# Fitting a nanobody to the helices of Smc

A glutamate jutted from a helix of the chromosome partition protein Smc from Chlamydiota, with more acidic side chains on one side and a stretch of leucines and isoleucines on the other. This mixed surface was the target site for a nanobody, altered in rounds that each began from the best design so far, called the reference. All structures and binding changes described here came from computational prediction, and none was measured in the lab.

Target sequence: MKAFFKKLEKVWVVILNSSLIFFSSYFIYHSEKFQEKISPKKFWERKINTLSTELKKDDIRIKSLKLDLEKEISLATYNEEMAEIKAQREDLDANDIYNEMENEHIQKLSRIKDEIDEISKDEEKVKNNLEKALCHINLLK

Starting nanobody: QLQLVESGGGLVQAGGSMRLSCAASRNSILYTMGWHRQAPGKQRELVAKIDFLDTEYADSVKGRFTISRDNTKNTVYLQMNSLKVEDTAVYYCAAENPALGKEYWGQGTQVTVSS

In silico complex, binder last:
């Protein structure tokens, strides 16, 4: 009996959250359609402004990540060279430390690449939407 | 002391495809990797390069060749499609890190495209 009511509570929470998401999406969609009908030129100009701002933010973040990438590459390369030196001198404890530090920077490189890839995918979508918005405003001329 | 070993070259008919591989002995992710080629009587030219973020291609191979890398295997690939007789050359793998003044080359692999 108790376990059934806890399952039922979880189901109701899921239904409620899904309903709130649906109604929010429905309201936003119809509000945008209404604004487009009343003032099409102003609507699309605002849309273009928003999309352009998103592109600028994405470009700035990518540039910052490229700087971080250069830094991590340099740090990993330094630790690789130090590990080689310590191996040649048979300092195995120091060699292990430098190999570990190199691996930490290599892991950071992987995470930076993943973030750049995610932002690049978002940027492609924003560029496509911006092209569509520019097409719409050109039809109003 | 990075060592590069090319493989995958050989004879192929025009219009065919071929994939070159370049295995690096260690940590290739730290280097800009590339393919260069040298046809008989010509200077060595860049074909394609891949750094951590971007790829670059010679105009003569754009749309036909694709460079890729597998950092877990320390290997770089050159997929060559729609091959032409003009693509006949020795193909060299290169790895560079200009910030540290390091540059490494493989021994090369022959690619011959017959008509």
């Amino acid at each position: 009996m108790k376990a059934f009511f806890k399952k039922l509570e979880k189901v109701w929470v899921v239904i409620l959250n899904s309903s709130l998401i649906f109604f929010s999406s429905y309201f936003i969609y119809h509000s945008e359609k209404f604004q487009e009908k009343i003032s099409p030129k102003k609507f699309w100009e605002r849309k273009i402004n928003t999309l352009s701002t998103e592109l600028k933010k994405d470009d700035i973040r990518i540039k910052s990540l490229k700087l971080d990438l250069e830094k991590e590459i340099s740090l990993a390369t330094y630790n690789e060279e130090m590990a080689e030196i310590k191996a040649q001198r048979e300092d195995l404890d120091a060699n292990d430390i430098y190999n570990e530090m190199e691996n930490e920077h290599i892991q950071k490189l992987s995470r930076i690449k993943d973030e750049i890839d995610e932002i690049s995918k978002d940027e492609e979508k924003v560029k496509n939407n911006l092209e569509k918005a520019l097409c719409h405003i050109n039809l109003l001329k | 002391q990075l060592q590069l070993v090319e493989s995958g070259g050989g004879l192929v008919q025009a219009g065919g495809s071929m994939r070159l591989s370049c295995a690096a002995s260690r940590n290739s992710i730290l280097y800009t990797m590339g393919w260069h080629r040298q046809a008989p009587g010509k200077q060595r030219e860049l074909v394609a390069k891949i750094d951590f973020l971007d790829t670059e291609y010679a105009d003569s191979v754009k749309g036909r060749f694709t460079i890729s890398r597998d950092n877990t295997k320390n290997t770089v690939y050159l997929q060559m499609n729609s091959l032409k007789v003009e693509d006949t050359a020795v193909y060299y793998c290169a790895a560079e890190n200009p910030a540290l003044g390091k540059e490494y080359w493989g021994q090369g692999t022959q690619v011959t495209v017959s008509s």

Residues are numbered sequentially along each chain, without an antibody numbering scheme. In the starting model, the nanobody's Arg26, in the CDR1 loop, formed salt bridges with that glutamate, Glu80, and with nearby Glu84. In CDR2, Phe52 and Leu53 lay against a largely hydrophobic patch around the target's Leu69, while CDR3 reached the target's Thr77 and Glu81.

## CDR1 and the surface around Glu80

Round 1 tried L30T in CDR1, and predicted binding was essentially unchanged. Leu30 had rested against the target's Ala76 and Glu80, whereas the shorter threonine met Ile73. The binder's Tyr31 gained a hydrogen bond to Glu80 and its Lys102 a salt bridge to Glu84, but its Asn27 lost a hydrogen bond to Glu102. These changes may have cancelled out, and the starting design remained the reference.

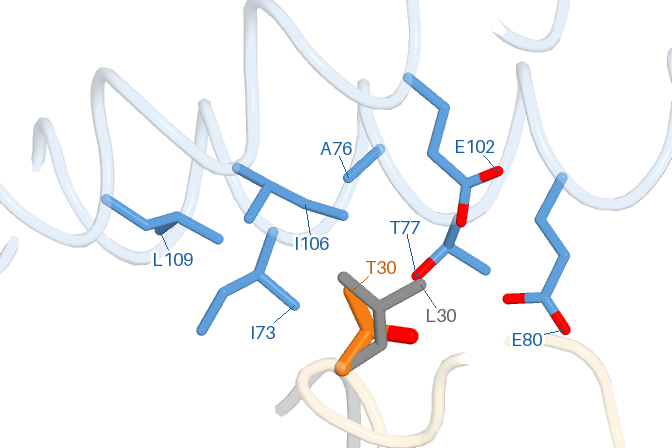
L30T near Ile73, Ala76 and Glu80, with the old side chain in gray, the new one in orange and target residues in blue. Only one of the repeated predictions is pictured each time, with dashes for its possible hydrogen bonds; the text goes by what most predictions agree on, which may be fewer bonds.

Round 2 paired L30N with N97I in CDR3 and also left predicted binding about level. Asn30 replaced the leucine's packing with hydrogen bonds to the target's Thr77 and Glu80. Position 97 made the opposite trade, exchanging a hydrogen bond to Thr77 for packing against it. Threonine carries both a hydroxyl and a methyl group, so it can accommodate either kind of partner. Neither substitution was kept.

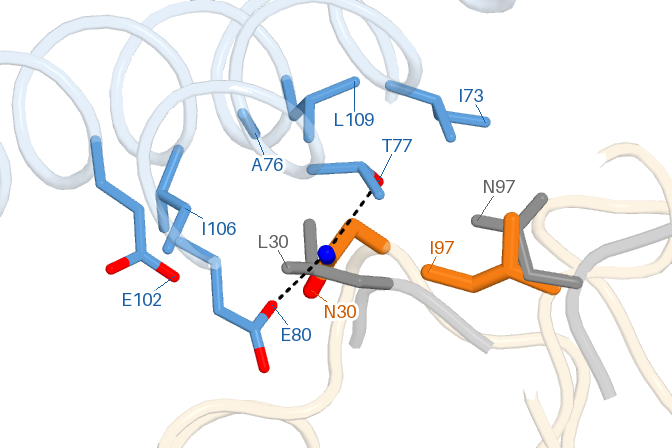
L30N and N97I, with target residues including Ala76, Thr77 and Glu80.

In round 3, L30Y and Y31E together were predicted to diminish binding. Previously Leu30 had contacted the target's Ala76 and Glu80, and Tyr31 had just grazed Glu80. The altered nanobody could not be placed reliably, so there were no new contacts to interpret. A glutamate near Glu80 might have been repelled, or the tyrosine at position 30 might have been too bulky. The pair was discarded.

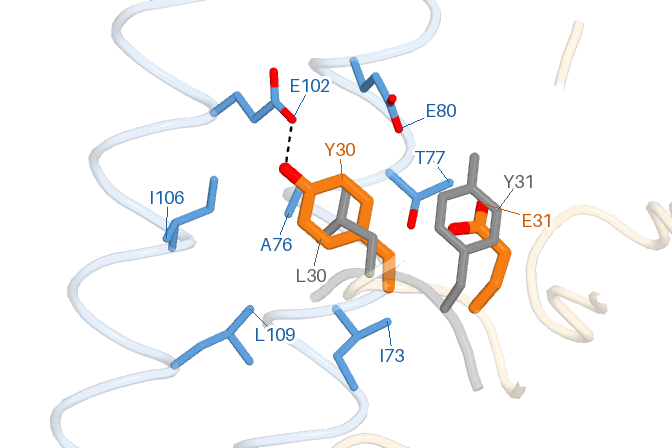
L30Y and Y31E, shown with the target's Ala76, Glu80 and surrounding residues.

## CDR3 at Thr77 and CDR2 at Leu69

Round 4 introduced N97H and A99L in CDR3, and predicted binding was stronger. His97 preserved the hydrogen bond to the target's Thr77 and also pressed against that residue. Leu99 reached the target's Ile73 and Thr77, where alanine had made no lasting contact.

CDR1 adjusted as well. Arg26 gained a salt bridge to the target's Glu102, and Asn27 and Ile29 settled against Ile106 and Leu109 respectively, while the loop lost packing at Ala76 and Glu80. Fuller coverage around Thr77 plausibly helped, although this round alone could not divide the credit. Both substitutions entered the reference.

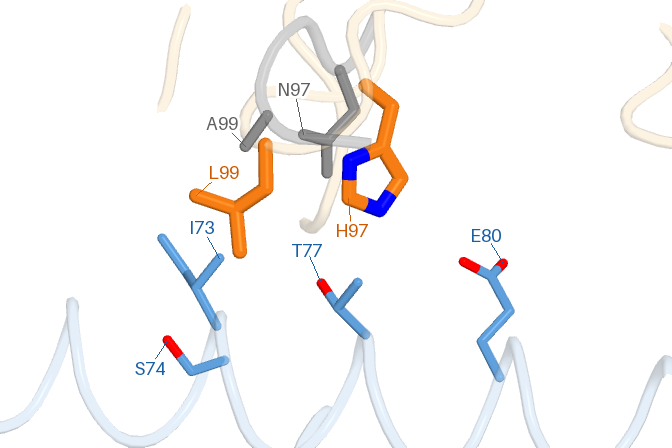
N97H and A99L beside the target's Ile73, Ser74, Thr77 and Glu80, with the old binder laid onto the new pose.

F52I, the CDR2 substitution of round 5, was predicted to boost binding. Phe52 had touched the target's Leu69, Leu109, Ile112 and Lys113, and isoleucine retained all but Ile112. With nothing new gained, the contacts did not explain the improvement. Perhaps a compact, branched side chain sat between the helices more comfortably than an aromatic ring. Ile52 was carried forward.

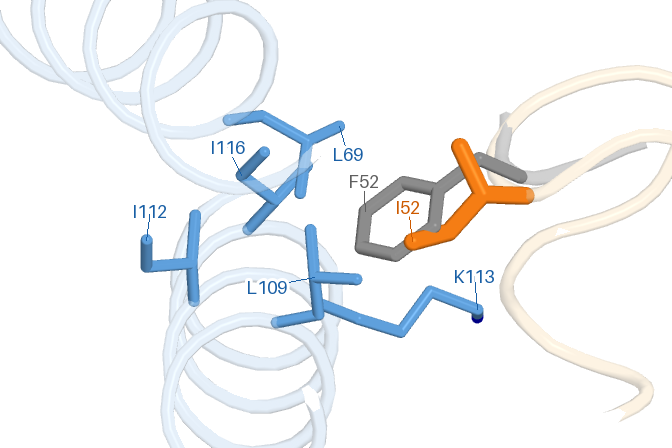
F52I among the target's Leu69, Leu109, Ile112, Lys113 and Ile116.

## The loops around Ile73 and Ile106

Round 6 made T32I in CDR1, with no appreciable effect on predicted binding. Neither threonine nor isoleucine held a steady contact with Smc, so the added hydrophobic surface apparently had nothing on the target to cover. The reference kept Thr32.

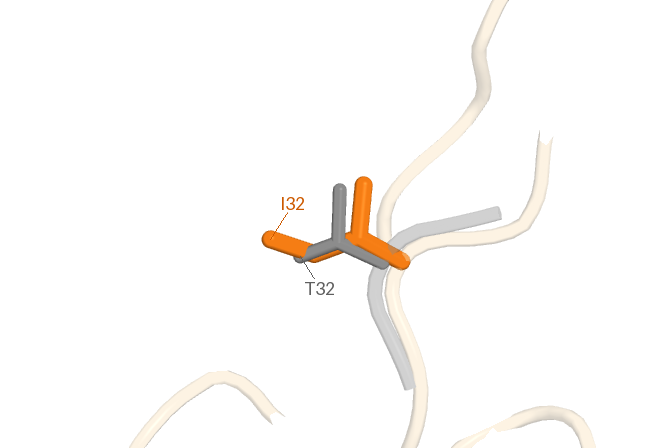
T32I on the nanobody, with no target residue close enough to be drawn.

Predicted binding also held steady in round 7, when L99A restored the original alanine in CDR3. Leu99 had lain across the target's Ile73, Ser74 and Thr77, while alanine only brushed Thr77. Elsewhere, the binder's Leu30 regained Ala76, and CDR1 lost contacts with Glu102 and Ser110. That the leucine could go at so little cost suggested that His97 had supplied much of the gain in round 4. Alanine offered no advantage, however, so Leu99 stayed.

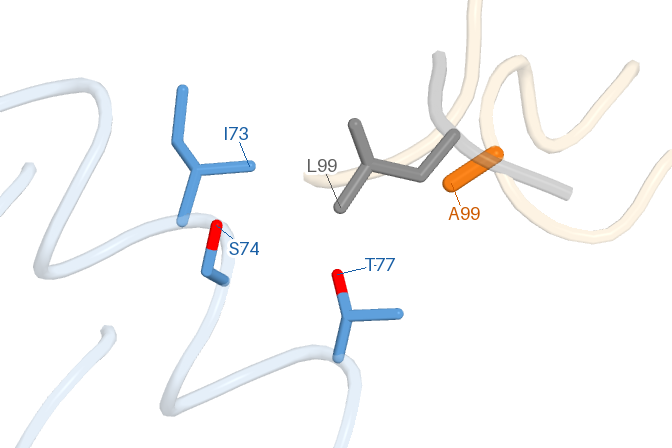
L99A opposite the target's Ile73, Ser74 and Thr77.

Round 8 combined I29L, T32I, D51G and P98L, spanning all three loops, and gave stronger predicted binding. Position 29 shifted from the target's Ile106 and Ser110 to Leu109 and Ser110. Leu98 settled against Ile73, which proline had scarcely reached. Positions 32 and 51 had no stable target contact before or after, so any contribution from them was probably indirect.

The binder's Leu30 also picked up Ala76 and Ile106, and its Ile52 picked up Ile73. Meanwhile, His97 lost its hydrogen bond to Thr77, and Lys102 its salt bridge to Glu81. Better hydrophobic coverage seemed to outweigh those polar losses, though no single substitution could be credited. All four passed into the reference.

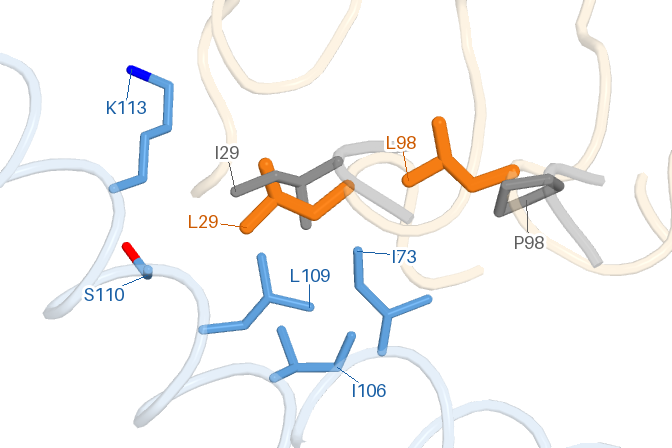
I29L and P98L with the target's Ile73, Ile106, Leu109, Ser110 and Lys113.

With L30F, I52L, L98Y and L99W in round 9, predicted binding was far weaker. In the reference, the binder's Leu30, Ile52 and Leu98 converged on the target's Ile73, and Leu99 covered Ser74 and Thr77. The variant yielded no trustworthy bound arrangement. Three new aromatic side chains may have overcrowded a closely fitted surface, but the cause could not be traced to any one change. The set was dropped.

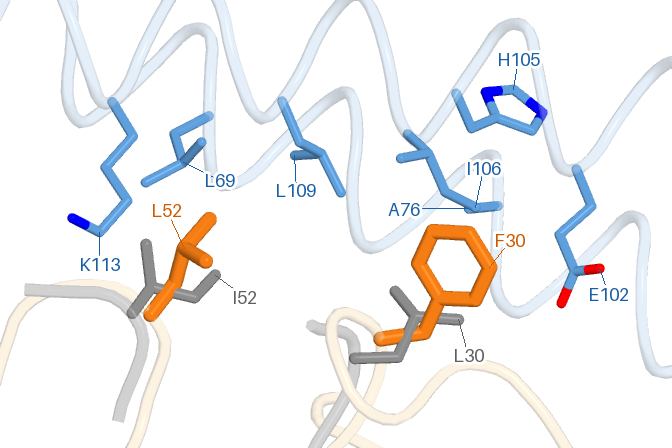
L30F and I52L, shown with target residues including Leu69, Ala76, Ile106 and Leu109.

Round 10 brought L30P and L98I, a pair predicted to diminish binding. Proline kept the leucine's contact with the target's Ile106 but gave up Ile73 and Ala76, and Ile98 no longer held on to Ile73. The binder's Ile52 also lost Leu109, although His97 recovered its hydrogen bond to Thr77. Uncovering Ile73 was a plausible cause, as was a change in loop shape from the proline. Both leucines remained.

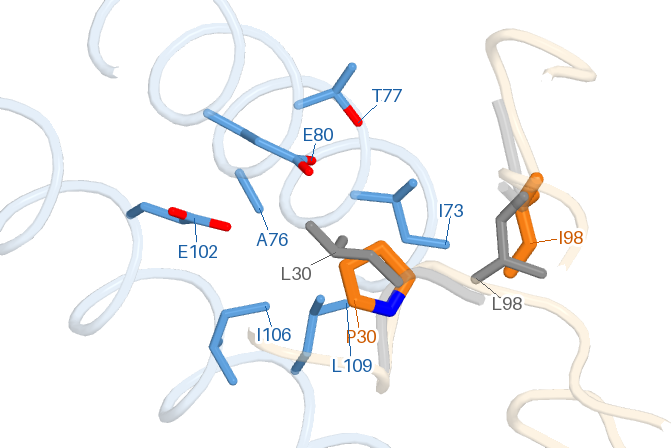
L30P and L98I near the target's Ile73, Ala76, Thr77 and Ile106.

## The polar edges at Asn103 and Ser74

In round 11, the CDR1 substitution N27I was predicted to diminish binding sharply. Asn27 had hydrogen-bonded to the target's Glu102 and Asn103 while leaning on Ile106. Isoleucine still touched Glu102 and Ile106, but its side chain could form no hydrogen bonds, and the binder's Leu29, Leu30 and Ile52 each lost some packing. The amide probably both satisfied this polar edge and helped position the loop. Asn27 was retained.

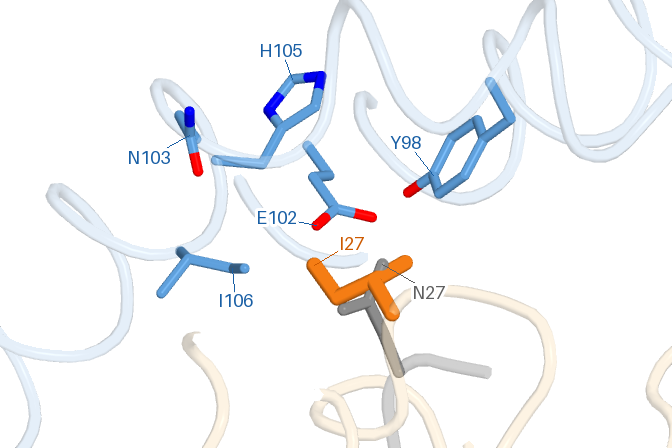
N27I beside the target's Glu102, Asn103, His105 and Ile106.

Round 12 tested L99P in CDR3, and predicted binding fell steeply. Proline lost the leucine's contacts with the target's Ser74 and Thr77. The binder's Leu98 also came away from Ile73, His97 lost a hydrogen bond to Glu80, and Ile52 left Leu109. A new salt bridge from Lys102 to the target's Glu84 did not compensate. Since alanine had been tolerated here in an earlier reference, proline's constraint on the backbone was a likelier explanation than the missing leucine. The reference was unchanged.

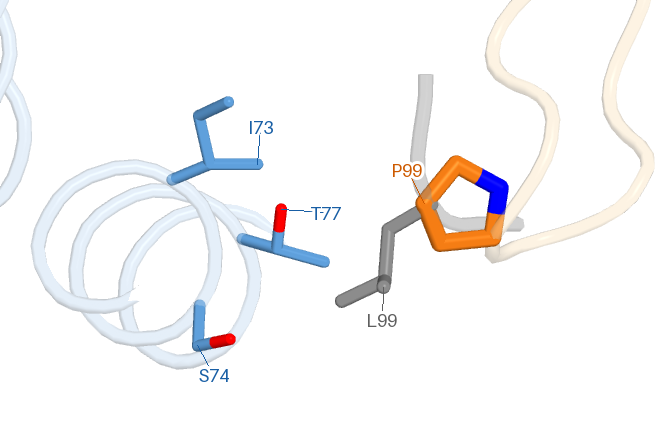
L99P facing the target's Ile73, Ser74 and Thr77.

## The Leu69 patch and the Glu80 edge

Round 13 placed I52M in CDR2, and predicted binding stayed about the same. Methionine maintained contact with the target's Leu69, Ile73 and Lys113 but not Leu109. The binder's Arg26 lost its packing against Glu80, and Leu30 its contact with Ile73. A flexible nonpolar chain appeared to be an adequate substitute on this patch, but the reference kept isoleucine.

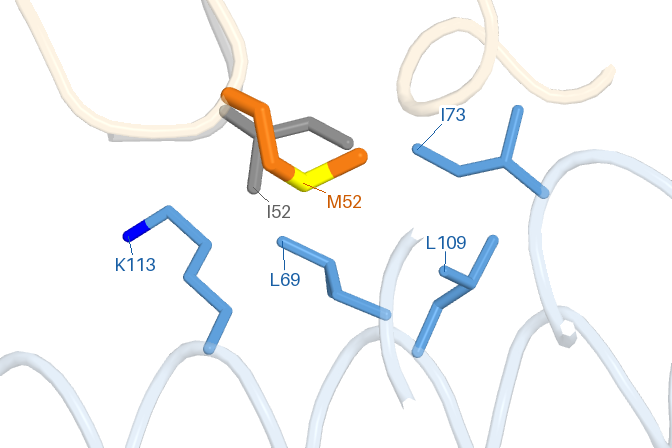
I52M among the target's Leu69, Ile73, Leu109 and Lys113.

H97N returned a CDR3 position to its starting residue in round 14 and weakened predicted binding. His97 had rested on the target's Thr77 and hydrogen-bonded to Glu80, whereas the smaller asparagine only skimmed both. The binder's Leu30 also lost Ile73. This single substitution supported the earlier inference that histidine mattered, probably because its ring offered packing surface and a polar group together. His97 stayed.

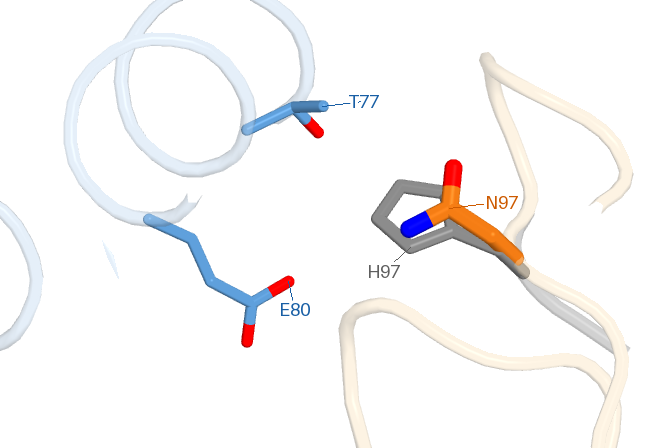
H97N next to the target's Thr77 and Glu80.

Round 15 tried I52D in CDR2, which was predicted to diminish binding. The isoleucine's packing against the target's Leu69, Ile73, Leu109 and Lys113 gave way to a backbone hydrogen bond with Lys113, and no salt bridge formed with that lysine. Elsewhere, the binder's Gln1 gained a hydrogen bond to Glu84, and Arg26 lost packing against Glu80. A short, charged side chain was presumably a poor match for so nonpolar a patch, and it was not adopted.

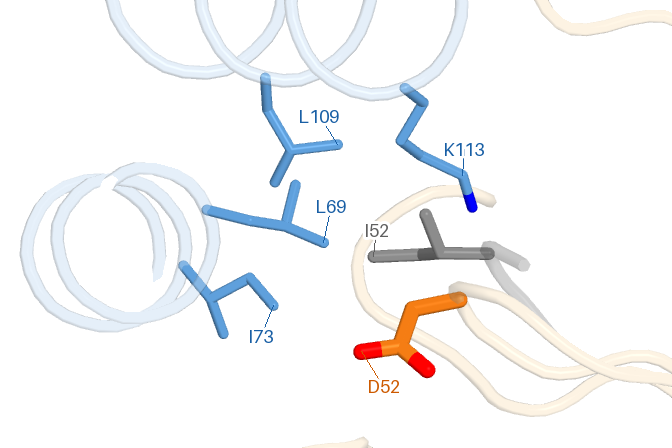
I52D with the target's Leu69, Ile73, Leu109 and Lys113.

## The whole interface

The best design was the reference established in round 8, carrying I29L, T32I, D51G, F52I, N97H, P98L and A99L. Its predicted binding was far stronger than that of the starting nanobody, although the modelled interface was only moderately confident.

Final nanobody: QLQLVESGGGLVQAGGSMRLSCAASRNSLLYIMGWHRQAPGKQRELVAKIGILDTEYADSVKGRFTISRDNTKNTVYLQMNSLKVEDTAVYYCAAEHLLLGKEYWGQGTQVTVSS

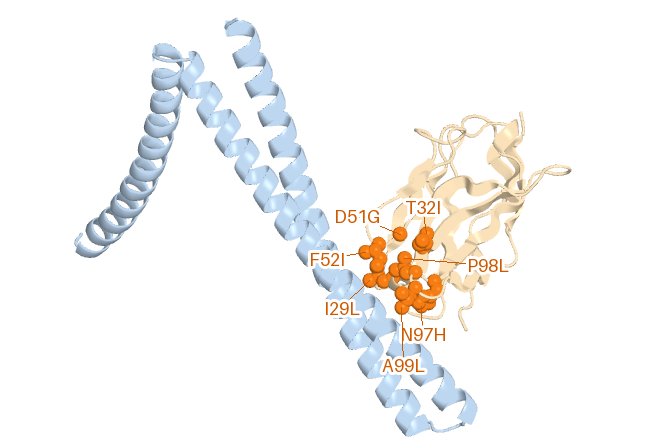
The final complex, with the target in pale blue, the nanobody in pale orange and side chains that differ from the start as orange spheres.

The predictions favored an aliphatic center with well-placed polar residues around it. The binder's Leu29, Leu30, Ile52 and Leu98 covered the target's Leu69, Ile73, Ile106 and Leu109. Position 52 did best with isoleucine or methionine, ahead of phenylalanine or aspartate, while the evidence for Leu29 and Leu98 came only from combined substitutions.

At the edges, the models preferred asparagine at position 27, hydrogen-bonding to Glu102 and Asn103, and histidine at position 97, spanning Thr77 and Glu80. The binder's Arg26, Leu53 and Leu100 also contacted the target but were never varied. Position 99 accepted leucine or alanine, and position 30 tolerated small polar residues in the starting design.

The changes to avoid, by these predictions, were a hydrophobic replacement for Asn27, a negative charge at position 52 and proline at position 99. Combinations that put proline or an aromatic ring at position 30 also fared poorly, including those that added a glutamate near the target's Glu80 or bulky rings in CDR3.